Target, a bacterial thioredoxin: MSNTVKVTDDTFKAEVLESDVPVIVDFWATWCGPCLQIAPILEELAGEYAGKVKIAKLDSDENPAITAAYGVVSIPTLNFYSGGELVKSIVGGRPKRILVEEIDALLS

Starting nanobody, numbered sequentially along the chain: QVQLVESGGGLVQAGGSLRLSCGASGTTSILPWMGWYRQASGKQRELVASITDDGITYYADSVKGRFTISRDNAKNTVYLQMNSLKPEDTAVYYCKAALEEGYEFVFYWGQGTQVTVSS

This is the structural model for those sequences.
């Protein structure tokens, strides 16, 4: 059972923009080694912050509309949404410690 | 600076064939992923087919059995063989590639090539 939520171009509004909690969207692809390396960290964080933040995954190859709409030109990229707005973008992989700092800042 | 240049588009009658090419310049690295998207007038851009550097392919359901993607890694070139073309295949076809730069993969797009399928 996965703690992260799959989102697509069609479900992005409901799952991300209309969410009652902040949402972190992971833009990734199946061939992207660094993307695959952060996936287990995101699963851990989704469990640790359950009810406080939602962590979503969006395959950038299959979802070009949202990828383009938010200017995502490289992966991995983590976009942080709160209240229906993009509030922070992190490009490139980061260790868990850095992601915890960013999530805690988002929730403070 | 990486550039993608598409060629091979044009006007063709239904049932006909076209072969699209997309060459990458500005890098000597083998691109880990290359793909073809299309965008019909008034519609969202959609993934049509893709191929990894080790040959793993994907096809949209609407083109399976009719389109074949292939690549030449030495030339950083991807091909789309389009057979049994239908009017609904009419679209601008875009090449996309990813290149590793540091600890991230950067996306590059071509400018597109028009495919028009007449009845």
């Amino acid at each position: 059972m996965s703690n992260t939520v799959k989102v697509t171009d069609d479900t992005f509004k409901a799952e991300v923009l209309e969410s009652d909690v902040p949402v972190i969207v992971d833009f990734w692809a199946t061939w992207c080694g660094p993307c695959l390396q952060i996936a287990p960290i995101l699963e851990e964080l989704a469990g640790e912050y359950a009810g406080k933040v939602k962590i979503a995954k969006l395959d950038s190859d299959e979802n070009p509309a949202i990828t383009a709409a938010y200017g995502v030109v490289s992966i991995p990229t983590l976009n942080f949404y709160s209240g229906g707005e993009l509030v922070k973008s992190i490009v490139g992989g980061r260790p868990k410690r850095i992601l915890v700092e960013e999530i805690d800042a988002l929730l403070s | 600076q990486v550039q993608l240049v598409e060629s091979g588009g044009g006007l063709v009658q239904a049932g006909g064939s076209l072969r699209l090419s997309c060459g990458a310049s500005g890098t000597t690295s083998i691109l880990p992923w290359m793909g073809w998207y299309r965008q019909a007038s008034g519609k969202q851009r959609e993934l049509v087919a893709s191929i990894t550097d080790d040959g793993i392919t994907y096809y949209a359901d609407s083109v399976k059995g009719r389109f074949t993607i292939s690549r030449d890694n030495a030339k950083n070139t991807v091909y789309l063989q389009m057979n049994s073309l239908k009017p609904e295949d009419t679209a601008v076809y875009y090449c996309k590639a990813a290149l590793e730069e540091g600890y991230e993969f950067v996306f590059y797009w071509g400018q597109g090539t028009q495919v028009t399928v007449s009845s």

All structures and binding effects here are computed estimates, and experiments would be needed to confirm them.

## Step 1: F105H

F105H, in the binder's CDR3, was a predicted loss, so the starting sequence remained the working design. Phe105 lay against target Trp31, Cys32 and Pro34 and formed a backbone-to-backbone hydrogen bond with Ile75. Histidine preserved all of this. Its smaller, more polar ring may suit that nonpolar patch less well, but the contacts showed no cause for the loss.

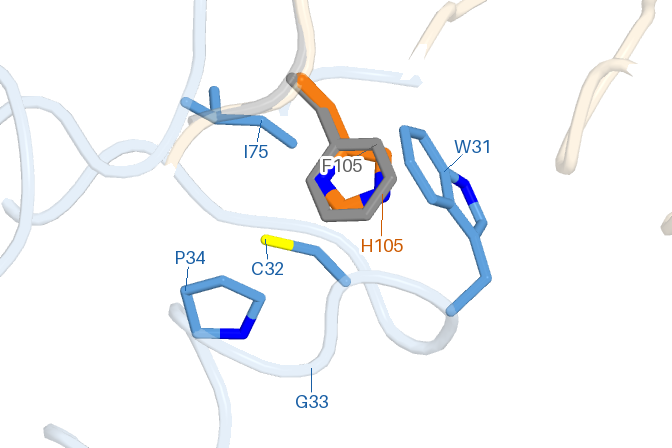
F105H beside target Trp31, Cys32, Pro34 and Ile75, with the old side chain in gray, the new one in orange and target residues in blue. These views use one predicted model apiece and draw its polar contacts as dashes; the text goes by what most predictions agree on, which may be fewer bonds.

## Step 2: E104R

With E104R, also in CDR3, the nanobody scored above the starting design. Glu104 had rested against target Ser74 and hydrogen-bonded to it. Arginine did the same and also reached target Val91, so its longer side chain may have helped by covering some nonpolar surface. The mutation was kept.

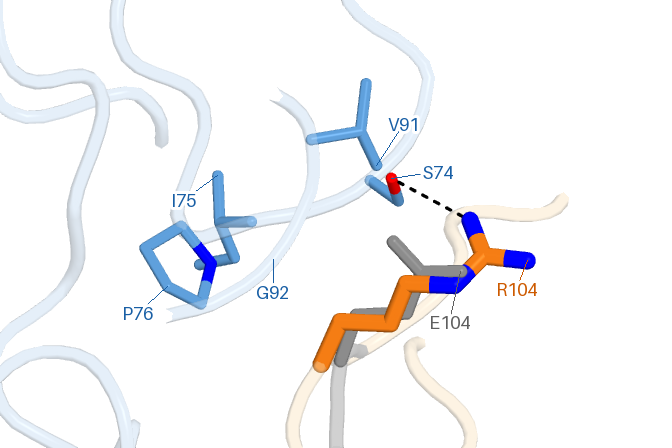
E104R with target Ser74, Pro76 and Val91.

## Step 3: D54G

The CDR2 mutation D54G underperformed the working design in silico and was dropped. Neither aspartate nor glycine had a lasting contact with the target, so the interface offered no explanation. Glycine might have made the loop more flexible.

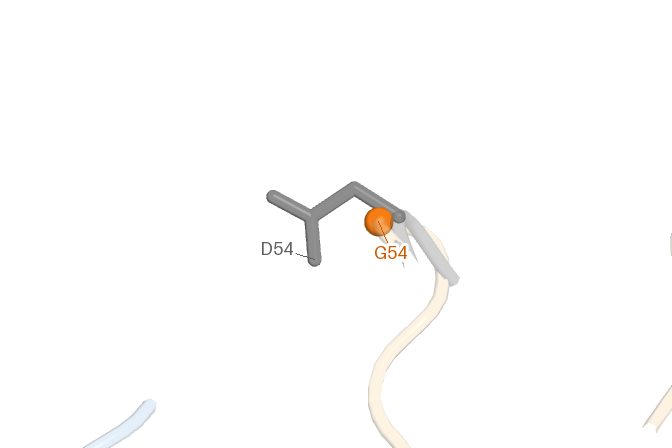
D54G, with no target residue near enough to be drawn.

## Step 4: Y58K

Y58K, in CDR2, was predicted to be advantageous. Tyr58 had only grazed target Glu62, whereas lysine formed a salt bridge with it. A flexible, positively charged side chain seemed a better partner for this acidic residue than an aromatic ring. The working design now carried E104R/Y58K.

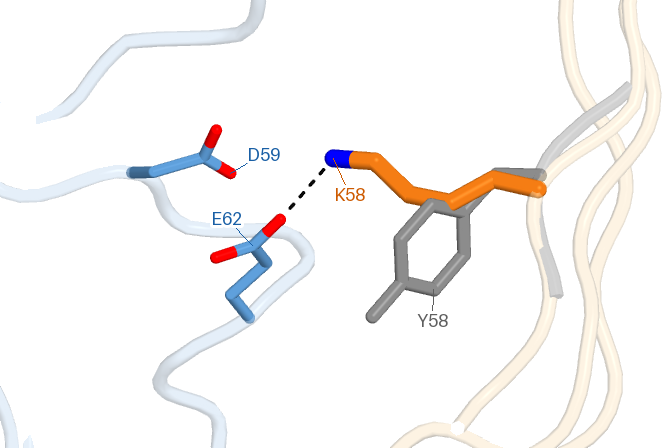
Y58K alongside target Asp59 and Glu62.

## Step 5: F105H

Tried again on the updated working design, F105H was predicted to be tolerated, with no clear change either way. Histidine once more retained the contacts with target Trp31, Cys32 and Pro34 and the backbone bond to Ile75. These did not reveal why the loss in step 1 failed to recur. With nothing gained, Phe105 stayed.

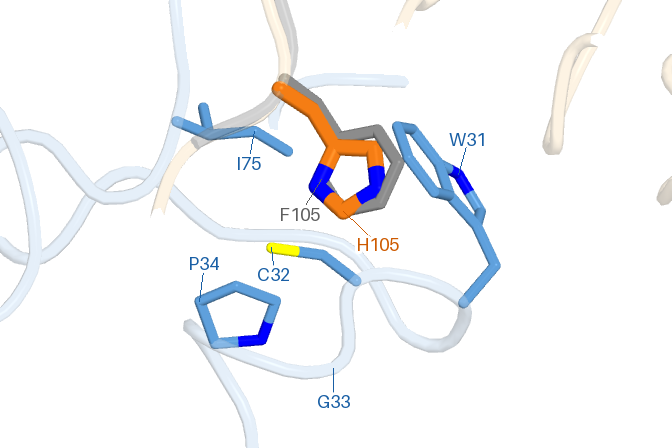
F105H among target Trp31, Cys32, Pro34 and Ile75.

## Step 6: F107L

F107L, in CDR3, gave a large predicted loss and was discarded. Leucine kept phenylalanine's contacts with target Trp31, Val73 and Ile75 and its backbone hydrogen bond to Val73, but no longer reached Ser60. Around target Asp61, binder Trp33 lost its hydrogen bond and Leu47 its contact, while Lys96 gained a salt bridge. The full aromatic ring may be needed to fill this space and seat the neighboring residues.

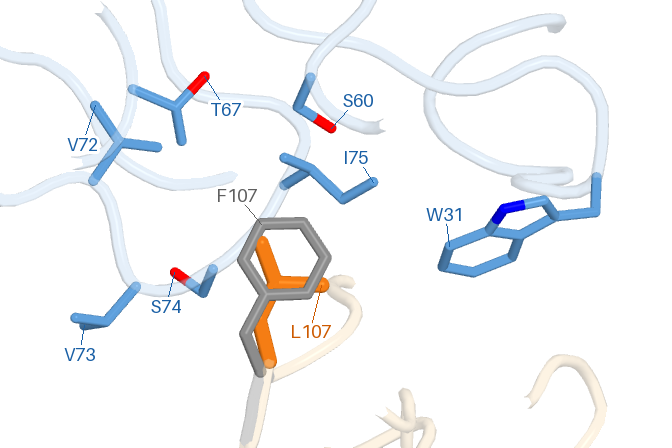
F107L with target Trp31, Ser60, Val73 and Ile75.

## Step 7: I56T/F105H

The pair I56T/F105H scored about level with the working design and was not adopted. Position 56, in CDR2, stayed clear of the target as either residue. His105 again reproduced phenylalanine's contacts with target Trp31, Cys32, Pro34 and Ile75. Since F105H alone had been neutral on this background, I56T probably mattered little.

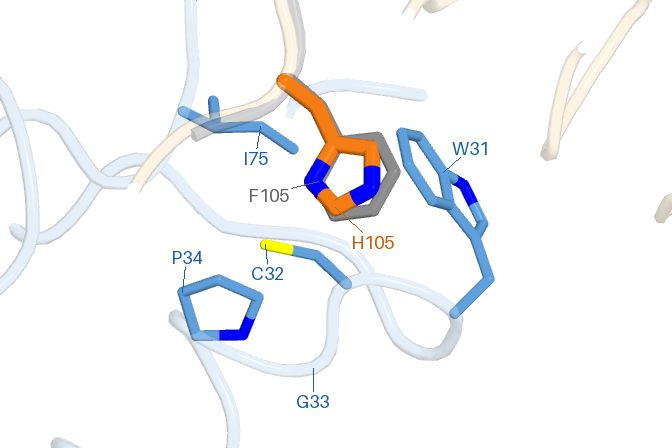
The F105H mutation of this pair, near target Trp31, Cys32, Pro34 and Ile75.

## Step 8: E100D

E100D left predicted binding essentially unchanged. This CDR3 position had no persistent target contact before or after, and the mutation shortened the side chain while keeping its charge. Glu100 was retained.

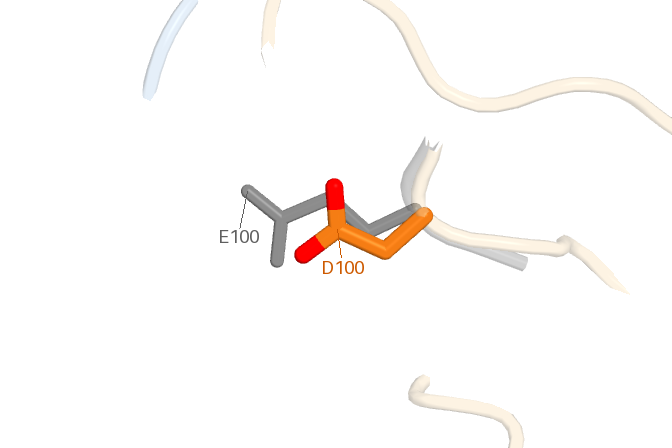
E100D, with no target residue within drawing range.

## Step 9: W33R

W33R, in CDR1, made the nanobody a poorer predicted binder and was set aside. Trp33 had leaned against target Trp31 and Asp61 and hydrogen-bonded to the latter. Arginine touched both and turned that bond into a salt bridge. New contacts also joined binder Pro32 to target Trp31, Gln44 to Ala65, and Lys96 to Asp61.

However, binder Leu47 lost contact with Asp61, and Phe107 with Trp31. The added charge pairing apparently could not make up for the packing that the broad, rigid indole ring supported.

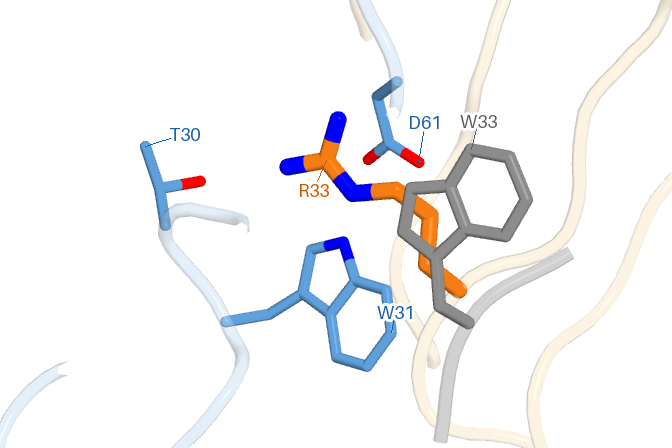
W33R next to target Thr30, Trp31 and Asp61.

## Step 10: A98L

A98L, in CDR3, was predicted to be severely damaging and was not kept. Ala98 had sat directly against target Trp31. With leucine the complex could not be modelled reliably, so its contacts were unknown. A plausible reading is that the space beside Trp31 accommodates a methyl group but little more.

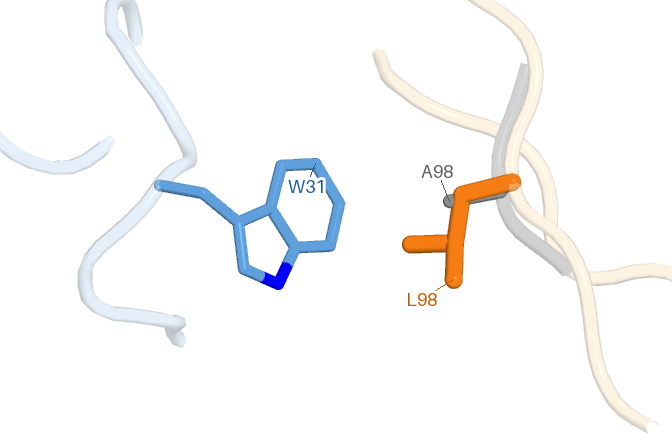
A98L beside target Trp31.

## Step 11: A98T/R104Y

The double mutant A98T/R104Y scored far below the working design and was abandoned. Thr98 still touched target Trp31. Tyr104 lay against target Ser74 and Val91 but lacked arginine's hydrogen bond to Ser74. Binder Phe107 left Trp31 and picked up Thr67 and Val72, and binder Lys96 paired with Asp61.

Crowding by the branched threonine would fit step 10, but the missing hydrogen bond could also have contributed. Neither mutation was tested alone, so the loss could not be assigned to one.

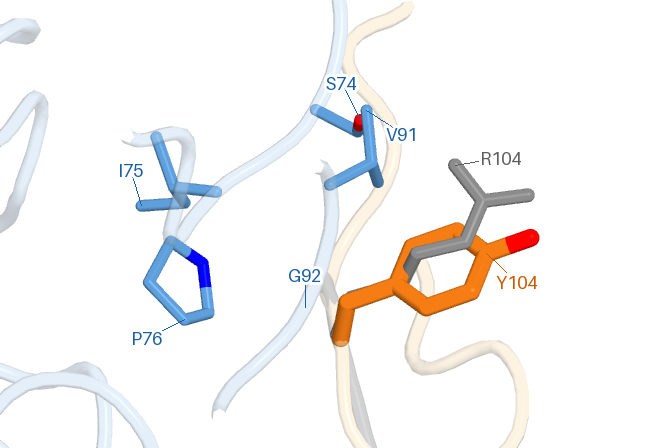
The R104Y mutation of this pair, with target Ser74, Pro76 and Val91.

## Step 12: K58S

K58S produced a predicted loss, and Lys58 stayed. The short, neutral serine gave up the salt bridge to target Glu62 and found no stable contact in its place. Binder Lys96 formed a salt bridge to target Asp61, which evidently did not compensate.

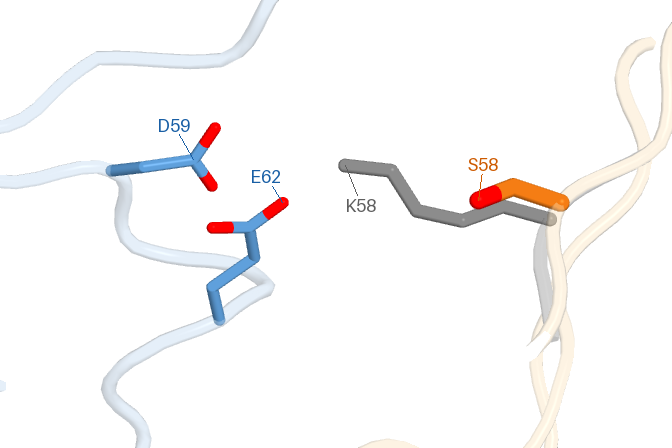
K58S near target Asp59 and Glu62.

## Step 13: K58W

In silico, K58W underperformed the working design by a wide margin and was dropped. Tryptophan merely brushed target Glu62, much as the original tyrosine had, and the link from binder Lys96 to target Asp61 appeared again. Tyrosine, serine and tryptophan had all fared worse than lysine, suggesting that this position rewarded positive charge more than bulk.

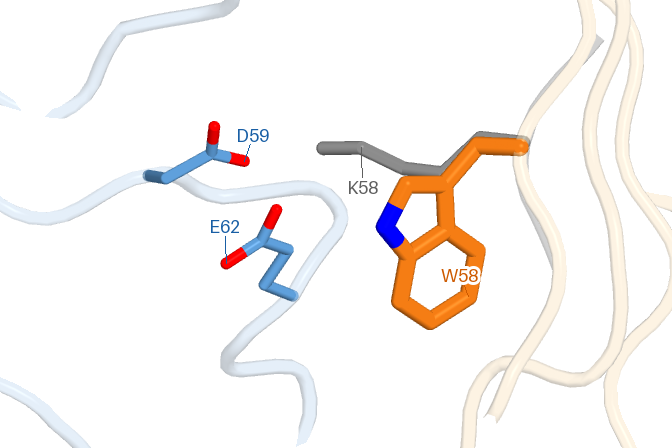
K58W with target Asp59 and Glu62.

## Step 14: F105T

F105T yielded a much poorer predicted binder, so Phe105 remained. Threonine held on to target Trp31 and the backbone bond with Ile75 but lost Cys32 and Pro34. Binder Arg104 also stopped resting against target Ser74, although Tyr103 gained a backbone hydrogen bond with target Gly93. Unlike histidine, threonine was probably too short to span the patch from Trp31 to Pro34.

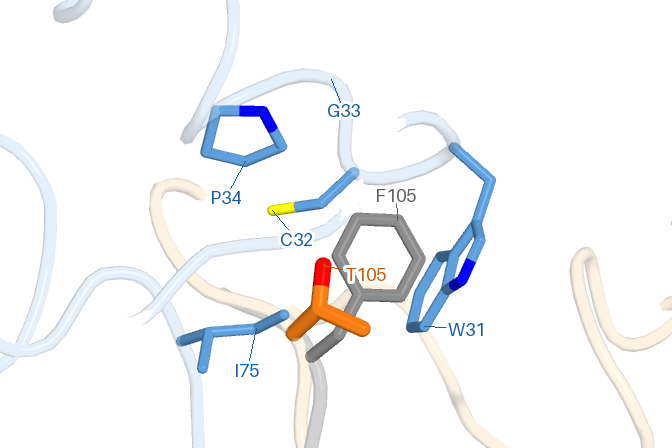
F105T facing target Trp31, Cys32, Pro34 and Ile75.

## Step 15: P32A/L99K

Together, P32A/L99K gave a predicted gain, and both entered the working design. Neither position 32 in CDR1 nor position 99 in CDR3 held a consistent target contact before or after, leaving the gain unexplained by the interface. Changes in loop shape or overall charge were possible causes, and neither mutation could be credited separately.

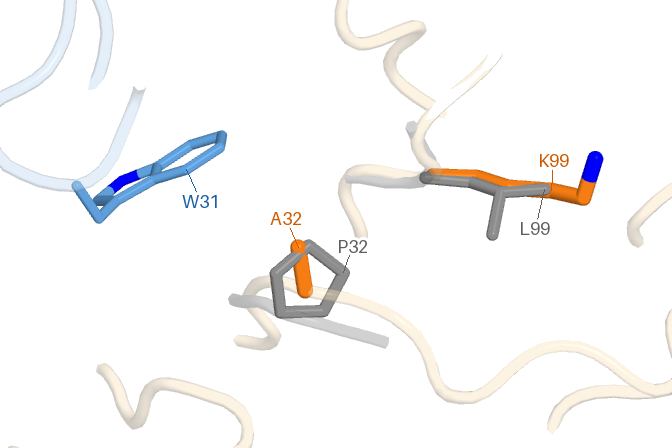
P32A/L99K in the vicinity of target Trp31.

## Step 16: K58E/F105L

K58E/F105L was predicted to be strongly damaging and was not carried forward. Glu58 lost the salt bridge to target Glu62 and only skimmed Thr30, and its negative charge may have been repelled by the acidic residues nearby. Leu105 kept the contacts with target Trp31, Cys32 and Pro34 and the backbone bond to Ile75. Earlier steps made the charge reversal a likely contributor, but a cost from removing the aromatic ring could not be excluded.

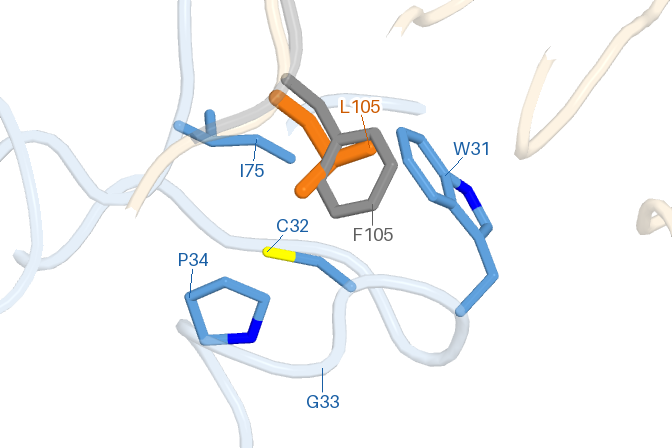
The F105L mutation of this pair, with target Trp31, Cys32, Pro34 and Ile75.

## The resulting design

The best design carried P32A/Y58K/L99K/E104R. It was a far better predicted binder than the start, and its interface was modelled with confidence.

Final sequence: QVQLVESGGGLVQAGGSLRLSCGASGTTSILAWMGWYRQASGKQRELVASITDDGITKYADSVKGRFTISRDNAKNTVYLQMNSLKPEDTAVYYCKAAKEEGYRFVFYWGQGTQVTVSS

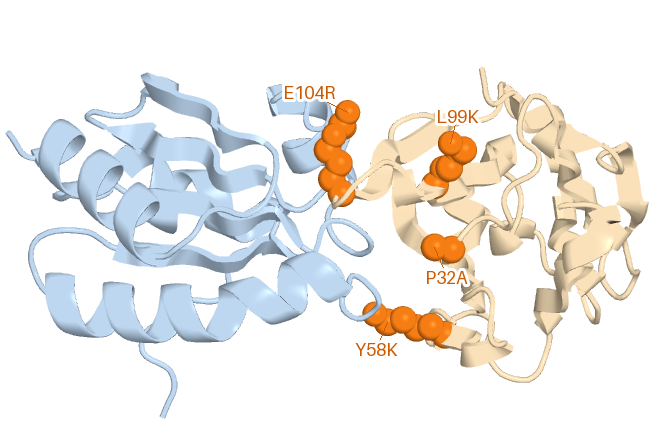
The whole final complex, with the target in pale blue, the binder in pale orange and side chains that differ from the start as orange spheres.

## What the predictions favor

The predictions favor a binder that closely surrounds target Trp31, here with Trp33, Thr52, Ala98, Phe105 and Phe107. Positions 33 and 107 did best with their large aromatic side chains, and position 98 with a small one. Position 105 favored a ring reaching target Cys32 and Pro34, with histidine at best matching phenylalanine. Backbone hydrogen bonds from binder residues 105 and 107 to target Ile75 and Val73 held CDR3 in place.

Around this core, the preferred residues were lysine at 58, paired with target Glu62, and arginine at 104, bonding to Ser74 and reaching toward Val91. Binder Trp33 and the framework residues Tyr37 and Leu47 engaged target Asp61, with Tyr37 also touching Pro64, though the framework positions were never varied. Ala32 and Lys99 were favored as a pair, without direct contacts.

The predictions argue against adding bulk at 98, shrinking 107, placing a short side chain at 105, removing the charge at 58 and putting glycine at 54. They also caution against trading aromatic packing for a salt bridge, as W33R did.